Scientist: The target is a nuclear transport factor 2 family protein, possibly just one domain of it, and the binder is a nanobody.

Target sequence: MDVYSFWNDTLAQDAVKIRKYFHEDAYINWHDTNEHFILEEFIIANCEYPDKWNGKVEKVLEFGNLVITVTHVYAINKPLSFHVVSFISLKDDKIISIDEYWGEDDDVPQWRLDKHIGKPIK

Starting nanobody: EVQLLESGGGEVQPGGSLRLSCAASGFPLEFIIMHWYRQAPGKQREWVSTIWRDDFLNYAESVKGRFTISRDNAKNTLYLQMSSLRAEDTAVYYCARIDKRYPEGTVWGQGTLVTVKP

This is the structural model for those sequences.
């Protein structure tokens, strides 16, 4: 399975192409909101999500039938940006489950700036 | 004390250019998320552009290709280079640091007026 194509189609909100990556009995968990979706619920949640989105897969790790991605996802016309870690379990080269952990990109709070600890990753 | 001070506004002909500056004090701009917003008379304040901590940039569609956000970390100054200006770009422009978790940590400048003459 091509995870770059999967993310491109997911961010494009292309329901027809997205379905082709999945087994019909697949499920998707969004852990940040504690939501469990069957495939057709996930299609609605993703493809009817407001605004337009773009992104870049920054990291891919493969362990047999488990693929882990880290993806930068951002809104095209709003100052809104996320990094998401996705645990994608495969069976016969199709997705049987996804577990995702979404984190909104945010500032260092002033109390940590005042302590002069840490530095930017890049 | 955390402060933001905008400058560089003024009157300009359609198609003209201006460079806005935002001097920051009380925190380092290096790798801090900074924004430009604008407010036209009688309108709500609208987002213009953001420079993210890793220098990823994004822009409102209405200004994309015409405006460029940047910063000079040595001068602790944020910039907005505006070109191909139009009448609809007339507004007070604000730089901001926005703290979504603790709104009392949000800082706005006083604004600088940009007028694009008809």
């Amino acid at each position: 399975m091509d995870v770059y194509s999967f993310w491109n189609d997911t961010l494009a909100q292309d329901a027809v192409k997205i379905r082709k990556y999945f087994h019909e009995d697949a499920y998707i968990n969004w852990h940040d909101t504690n939501e469990h979706f069957i495939l057709e619920e996930f299609i609605i949640a993703n493809c009817e999500y407001p605004d337009k989105w773009n992104g870049k897969v920054e990291k891919v790790l493969e362990f047999g039938n488990l693929v882990i991605t880290v993806t930068h996802v951002y809104a095209i016309n709003k100052p809104l940006s996320f990094h998401v870690v996705s645990f994608i379990s495969l069976k016969d080269d199709k997705i049987i489950s996804i577990d995702e952990y979404w984190g909104e990109d945010d500032d260092v709070p002033q109390w940590r700036l005042d302590k002069h600890i840490g530095k930017p990753i890049k | 004390e955390v402060q933001l001070l905008e400058s560089g506004g003024g009157e300009v002909q359609p198609g003209g250019s201006l460079r806005l500056s935002c001097a920051a004090s009380g925190f380092p701009l290096e790798f801090i998320i900074m924004h430009w917003y604008r407010q036209a008379p009688g309108k709500q304040r609208e987002w213009v552009s953001t420079i993210w901590r890793d220098d990823f940039l994004n822009y409102a569609e209405s200004v994309k290709g015409r405006f460029t956000i940047s910063r000079d970390n040595a001068k602790n100054t944020l910039y907005l280079q505006m070109s191909s200006l139009r009448a609809e770009d007339t507004a007070v422009y604000y730089c901001a640091r926005i703290d979504k978790r603790y709104p009392e940590g949000t800082v706005w400048g006083q604004g600088t007026l940009v007028t694009v003459k008809p």

Where is the site?

Colleague: It spans target strands and loops around H72 to H83 and E104 to V108, helical Q110 and L113, and a loop at G118 to P120. Numbering is sequential along each chain and follows no antibody scheme. Every structure and binding outcome here is computed rather than measured.

Scientist: The start is our first working design. What does round one, R97L in the binder's CDR3, do to affinity?

Colleague: The start has no reliable placement on the target, so R97's contacts are unknown. The change reduces predicted affinity, and the variant can't be placed either.

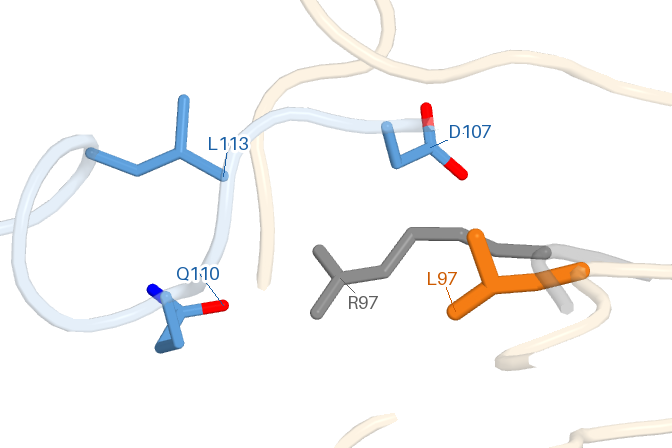
R97L near target D107, Q110 and L113, with the old side chain gray, the new one orange and target residues blue. Throughout, dashed lines are the polar contacts of just the one model drawn; only those that persist from model to model count as bonds in the text.

Scientist: Does pairing I33H in CDR1 with R97S improve the fit?

Colleague: No, modelled binding worsens. With placement still uncertain, I can't say why, or which change is responsible.

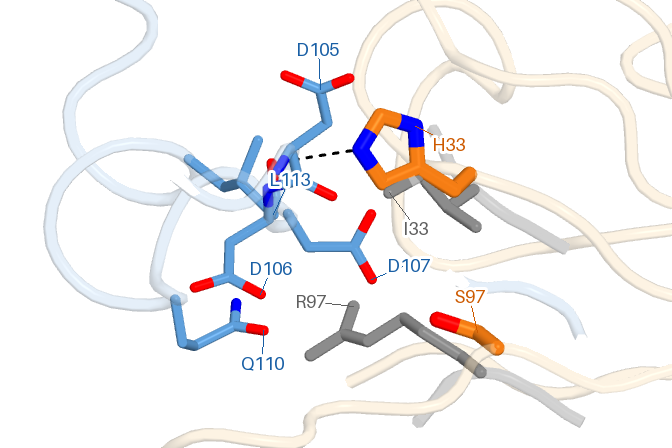
I33H and R97S with target D105, D106, D107, Q110 and L113.

Scientist: Is the W52V variant, in CDR2, stronger or weaker than the working design?

Colleague: Weaker, in the prediction. Valine gives up a broad aromatic surface, but there are no trustworthy contacts to connect that to the result.

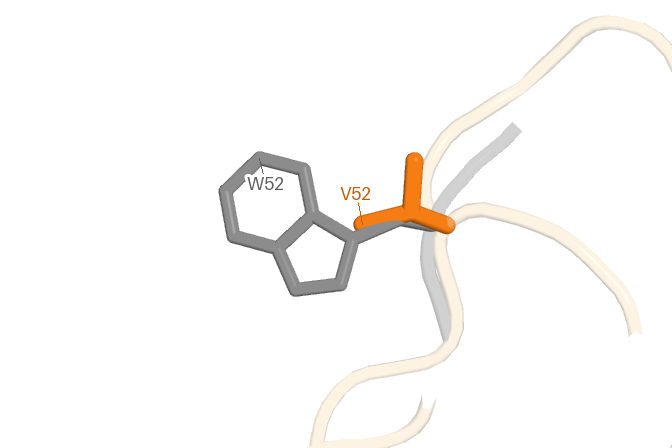
W52V, with the old binder laid onto the new pose and no target residue close enough to draw.

Scientist: What is the expected effect of I98R in CDR3?

Colleague: It is expected to diminish binding. A charge replaces a hydrophobic side chain, though without a settled pose the cause stays open.

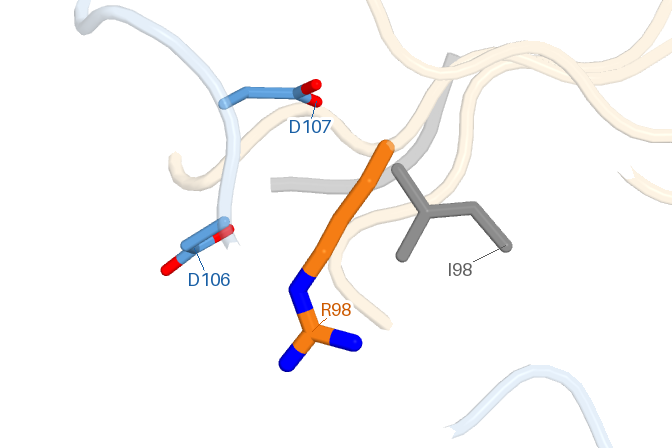
I98R with target D106 and D107.

Scientist: What do F56V in CDR2 and R101D in CDR3 together do to affinity?

Colleague: They reduce predicted affinity, again with no dependable pose to explain it. The start remains the working design.

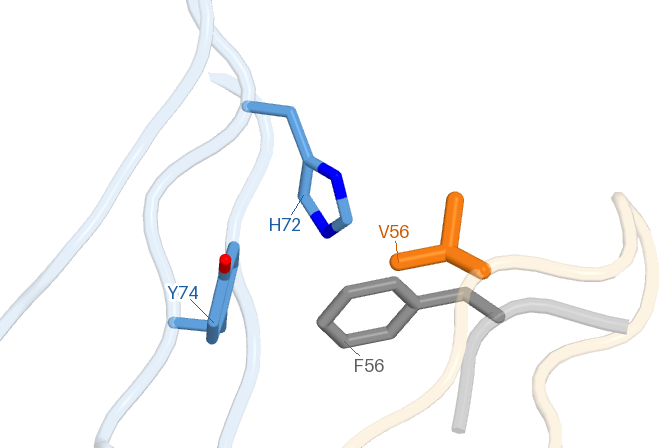
F56V with target H72 and Y74.

Scientist: Does N58H in CDR2 improve complementarity?

Colleague: N58's contacts are unknown, but yes, predicted binding improves greatly. The nanobody now takes a definite position, with H58 against target Y74 and hydrogen-bonded to the backbone of A75. Histidine probably suits this spot by combining a flat ring with polar nitrogens. The working design keeps it.

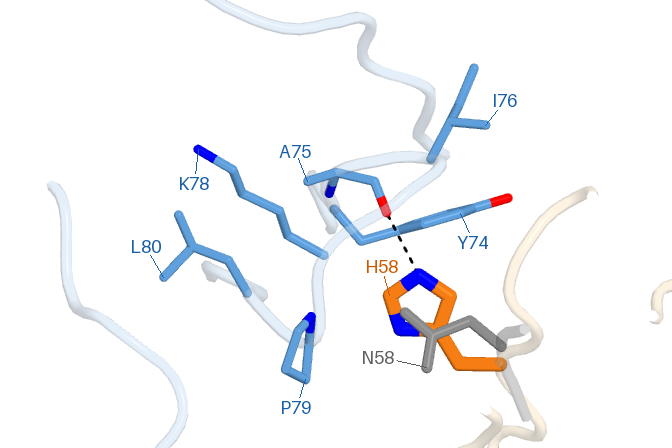
N58H with target Y74, A75, I76, K78, P79 and L80.

Scientist: H58I replaces that partner of target Y74 and A75. Stronger or weaker?

Colleague: Far weaker, as modelled, and the placement becomes uncertain again. Isoleucine's branched side chain offers neither a ring nor a hydrogen bond, which may be why.

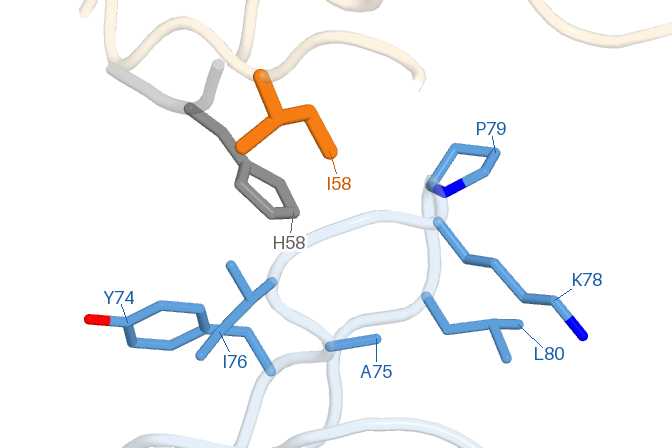
H58I with target Y74, A75 and their neighbors.

Scientist: What should I expect from F56G?

Colleague: F56 rests against target H72 and Y74, and the change is expected to diminish binding sharply. No reliable pose remains. Glycine removes the ring and loosens the backbone, so aromatic packing here plausibly helps anchor CDR2.

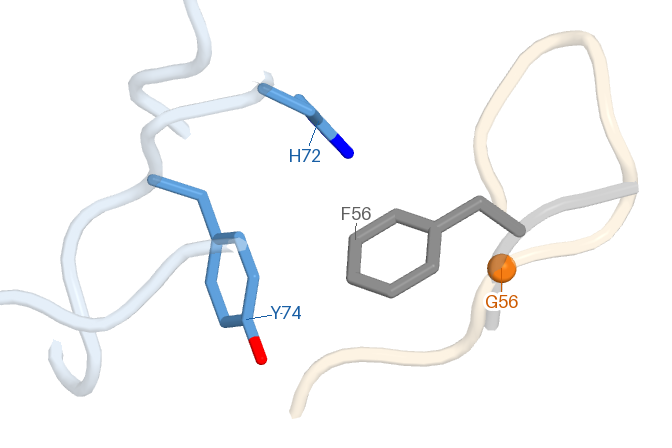
F56G with target H72 and Y74.

Scientist: What does H35R in CDR1 do to affinity?

Colleague: H35 only grazes target P79. The change reduces computed affinity. Arginine brushes target D107 instead, and such faint contacts don't explain the decline.

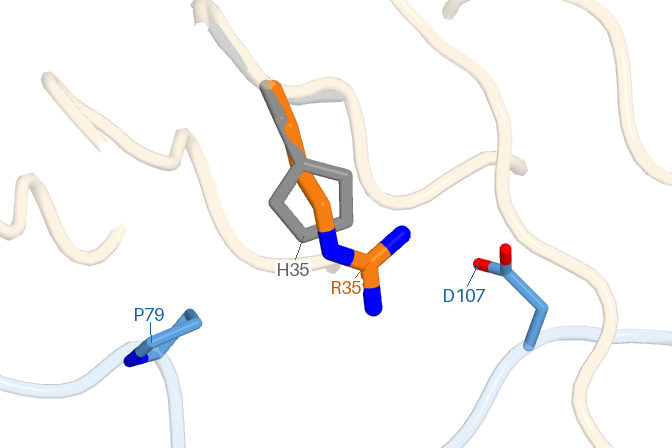
H35R with target P79 and D107.

Scientist: Do G26Q in CDR1 and H58G together improve the fit?

Colleague: G26 just reaches target Q110, while H58 holds Y74 and A75. No, predicted binding worsens. Q26 still only skims Q110 and G58 has no lasting contact, although binder D54 now meets target K122 and binder K100 meets target E104. Losing the histidine is the likely cost, but this round doesn't isolate it.

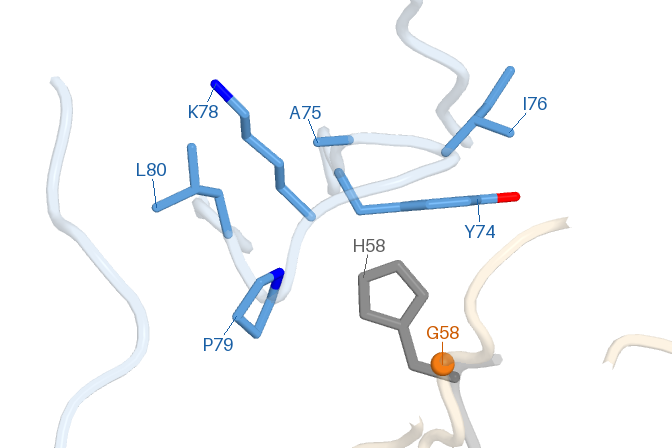
H58G with target Y74, A75 and nearby loop residues.

Scientist: Is G105Q, in CDR3, stronger or weaker than the working design?

Colleague: Binder G105 has no consistent contact with the target. The variant is predicted to be stronger, and it is carried forward. Glutamine hydrogen-bonds to the backbone of target Q110, which apparently outweighs binder R53 losing its packing and salt bridge with target D105.

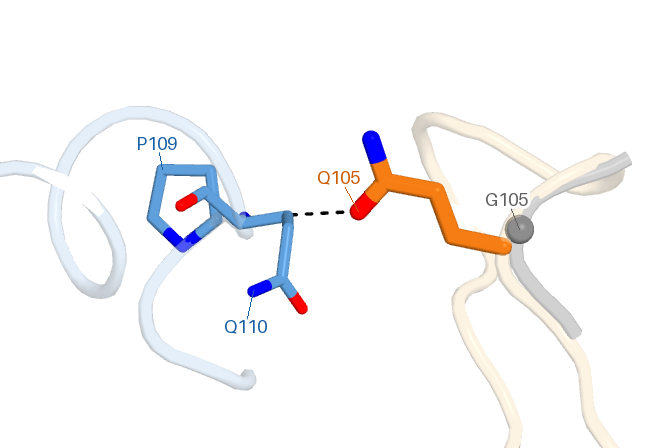
G105Q with target P109 and Q110.

Scientist: What is the expected effect of T50N in CDR2?

Colleague: T50 lightly touches target P79, and the change is expected to diminish binding greatly. N50 touches it just as lightly, but binder W52 leaves target P79, L80 and S81 for H72. Binder P28 and H35 gain packing on target L113 and P79, respectively. I infer that dislodging the tryptophan costs more than those gains repay.

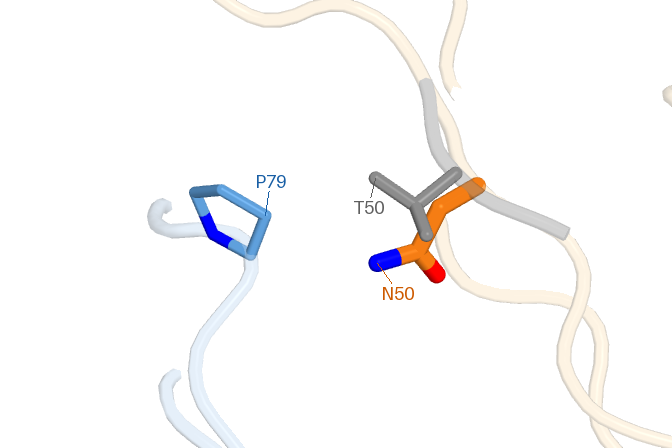
T50N with target P79.

Scientist: What do I33N and R101K do to affinity?

Colleague: I33 lies against target D106 and D107, with its backbone hydrogen-bonded to D107, while R101 hardly reaches D106. The pair raises predicted affinity greatly, and both join the working design. N33 keeps the D107 packing and backbone bond, and adds hydrogen bonds to D107 and the backbone of target D105. K101 forms a salt bridge with D106. Binder R53 also regains its D105 contacts, and binder P28 meets target L113. An amide and a well-placed positive charge seem to suit this acidic loop, though neither change can take the credit alone.

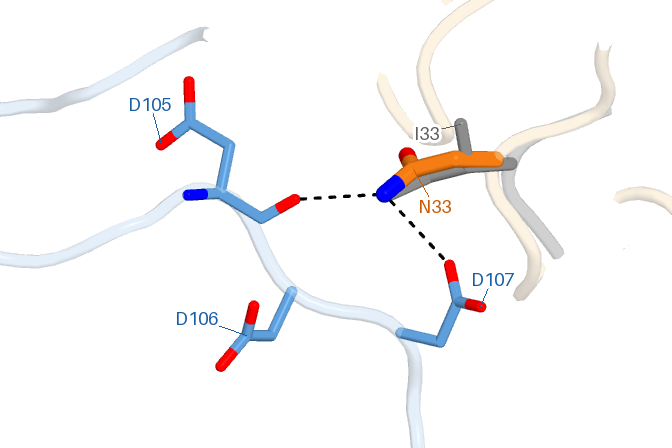
I33N with target D105, D106 and D107.

Scientist: Do R53N and F56V, both in CDR2, improve complementarity?

Colleague: R53 lies along target D105 and D106, salt-bridging the first and hydrogen-bonding to the second's backbone. F56 sits against target H72 and Y74. No, modelled binding worsens greatly, and the nanobody can't be placed with confidence. A charge and a ring vanish together, so either loss or both could be responsible.

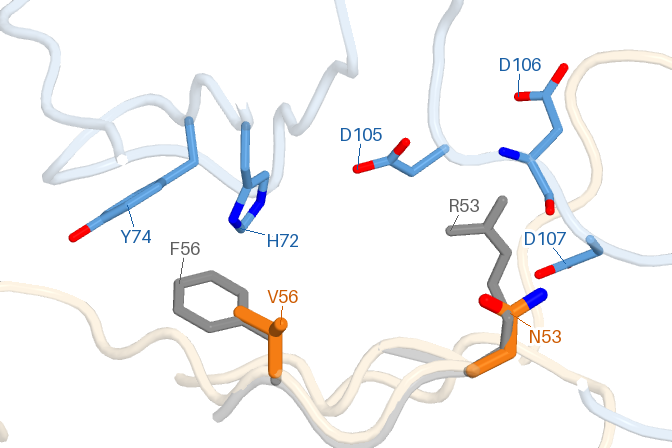
R53N and F56V, with the variant laid onto the earlier design's pose, beside target H72, Y74 and D105 to D107.

Scientist: Is F27K, in CDR1, stronger or weaker?

Colleague: F27 makes only glancing contact with target Q110 and L113. The variant is predicted to be weaker. K27 packs against Q110 and hydrogen-bonds to it, and binder R97 gains a salt bridge with target D107. However, binder P28 and I32 lose target L113, and binder F31 loses target G118. The phenylalanine may shape CDR1 so that its neighbors can pack.

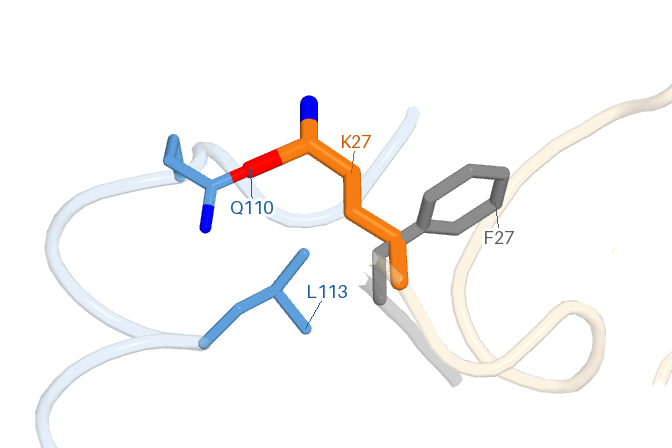
F27K with target Q110 and L113.

Scientist: What should I expect from N33I with W52Y?

Colleague: N33 hydrogen-bonds to target D105 and D107, and W52 covers target P79, L80, S81 and D105. The pair is expected to diminish binding severely. I33 packs against D106 and D107 but keeps only its backbone hydrogen bond, and Y52 reaches just S81 and D105. Binder R53 loses D105 and gains target V108, which binder F31 loses. The missing amide and the smaller ring could both contribute.

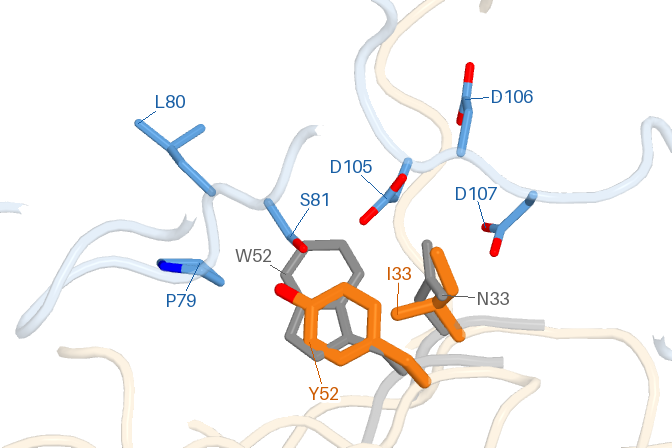
W52Y and N33I with target P79 to S81 and D105 to D107.

Scientist: Which design ranks highest overall?

Colleague: The one carrying I33N, N58H, R101K and G105Q. It is predicted to bind far better than the start, with a confidently modelled interface.

Final sequence: EVQLLESGGGEVQPGGSLRLSCAASGFPLEFINMHWYRQAPGKQREWVSTIWRDDFLHYAESVKGRFTISRDNAKNTLYLQMSSLRAEDTAVYYCARIDKKYPEQTVWGQGTLVTVKP

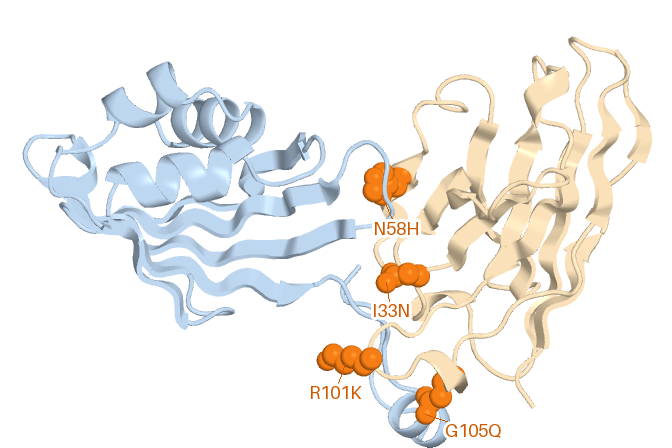
The whole final complex, with the target pale blue, the binder pale orange and side chains that differ from the start as orange spheres.

Scientist: So what does this target want from a binder?

Colleague: Along target H72 to S81, the predictions favor rings: binder F56, W52 and H58, whose histidine also hydrogen-bonds to the backbone of target A75 and K78 in the final model. Framework W47 and E61 add contacts there, though neither is varied.

At the acidic stretch from target E104 to D107, they favor hydrogen-bond donors and positive charges: binder N33, R53, K100 and K101. The evidence there comes from contacts and paired changes, so individual contributions are uncertain.

Around target L113, they favor hydrophobic packing from binder P28, F31 and I32, with R97 hydrogen-bonding to nearby target Q110. Glutamine is preferred to glycine at binder position 105, although its bond to Q110 isn't among the final contacts.

The predictions argue against shrinking the CDR2 rings or adding positive charge indiscriminately, since I98R, H35R and F27K all rank lower. They also favor keeping binder F27 and T50, which hardly touch the target but appear to position residues that do.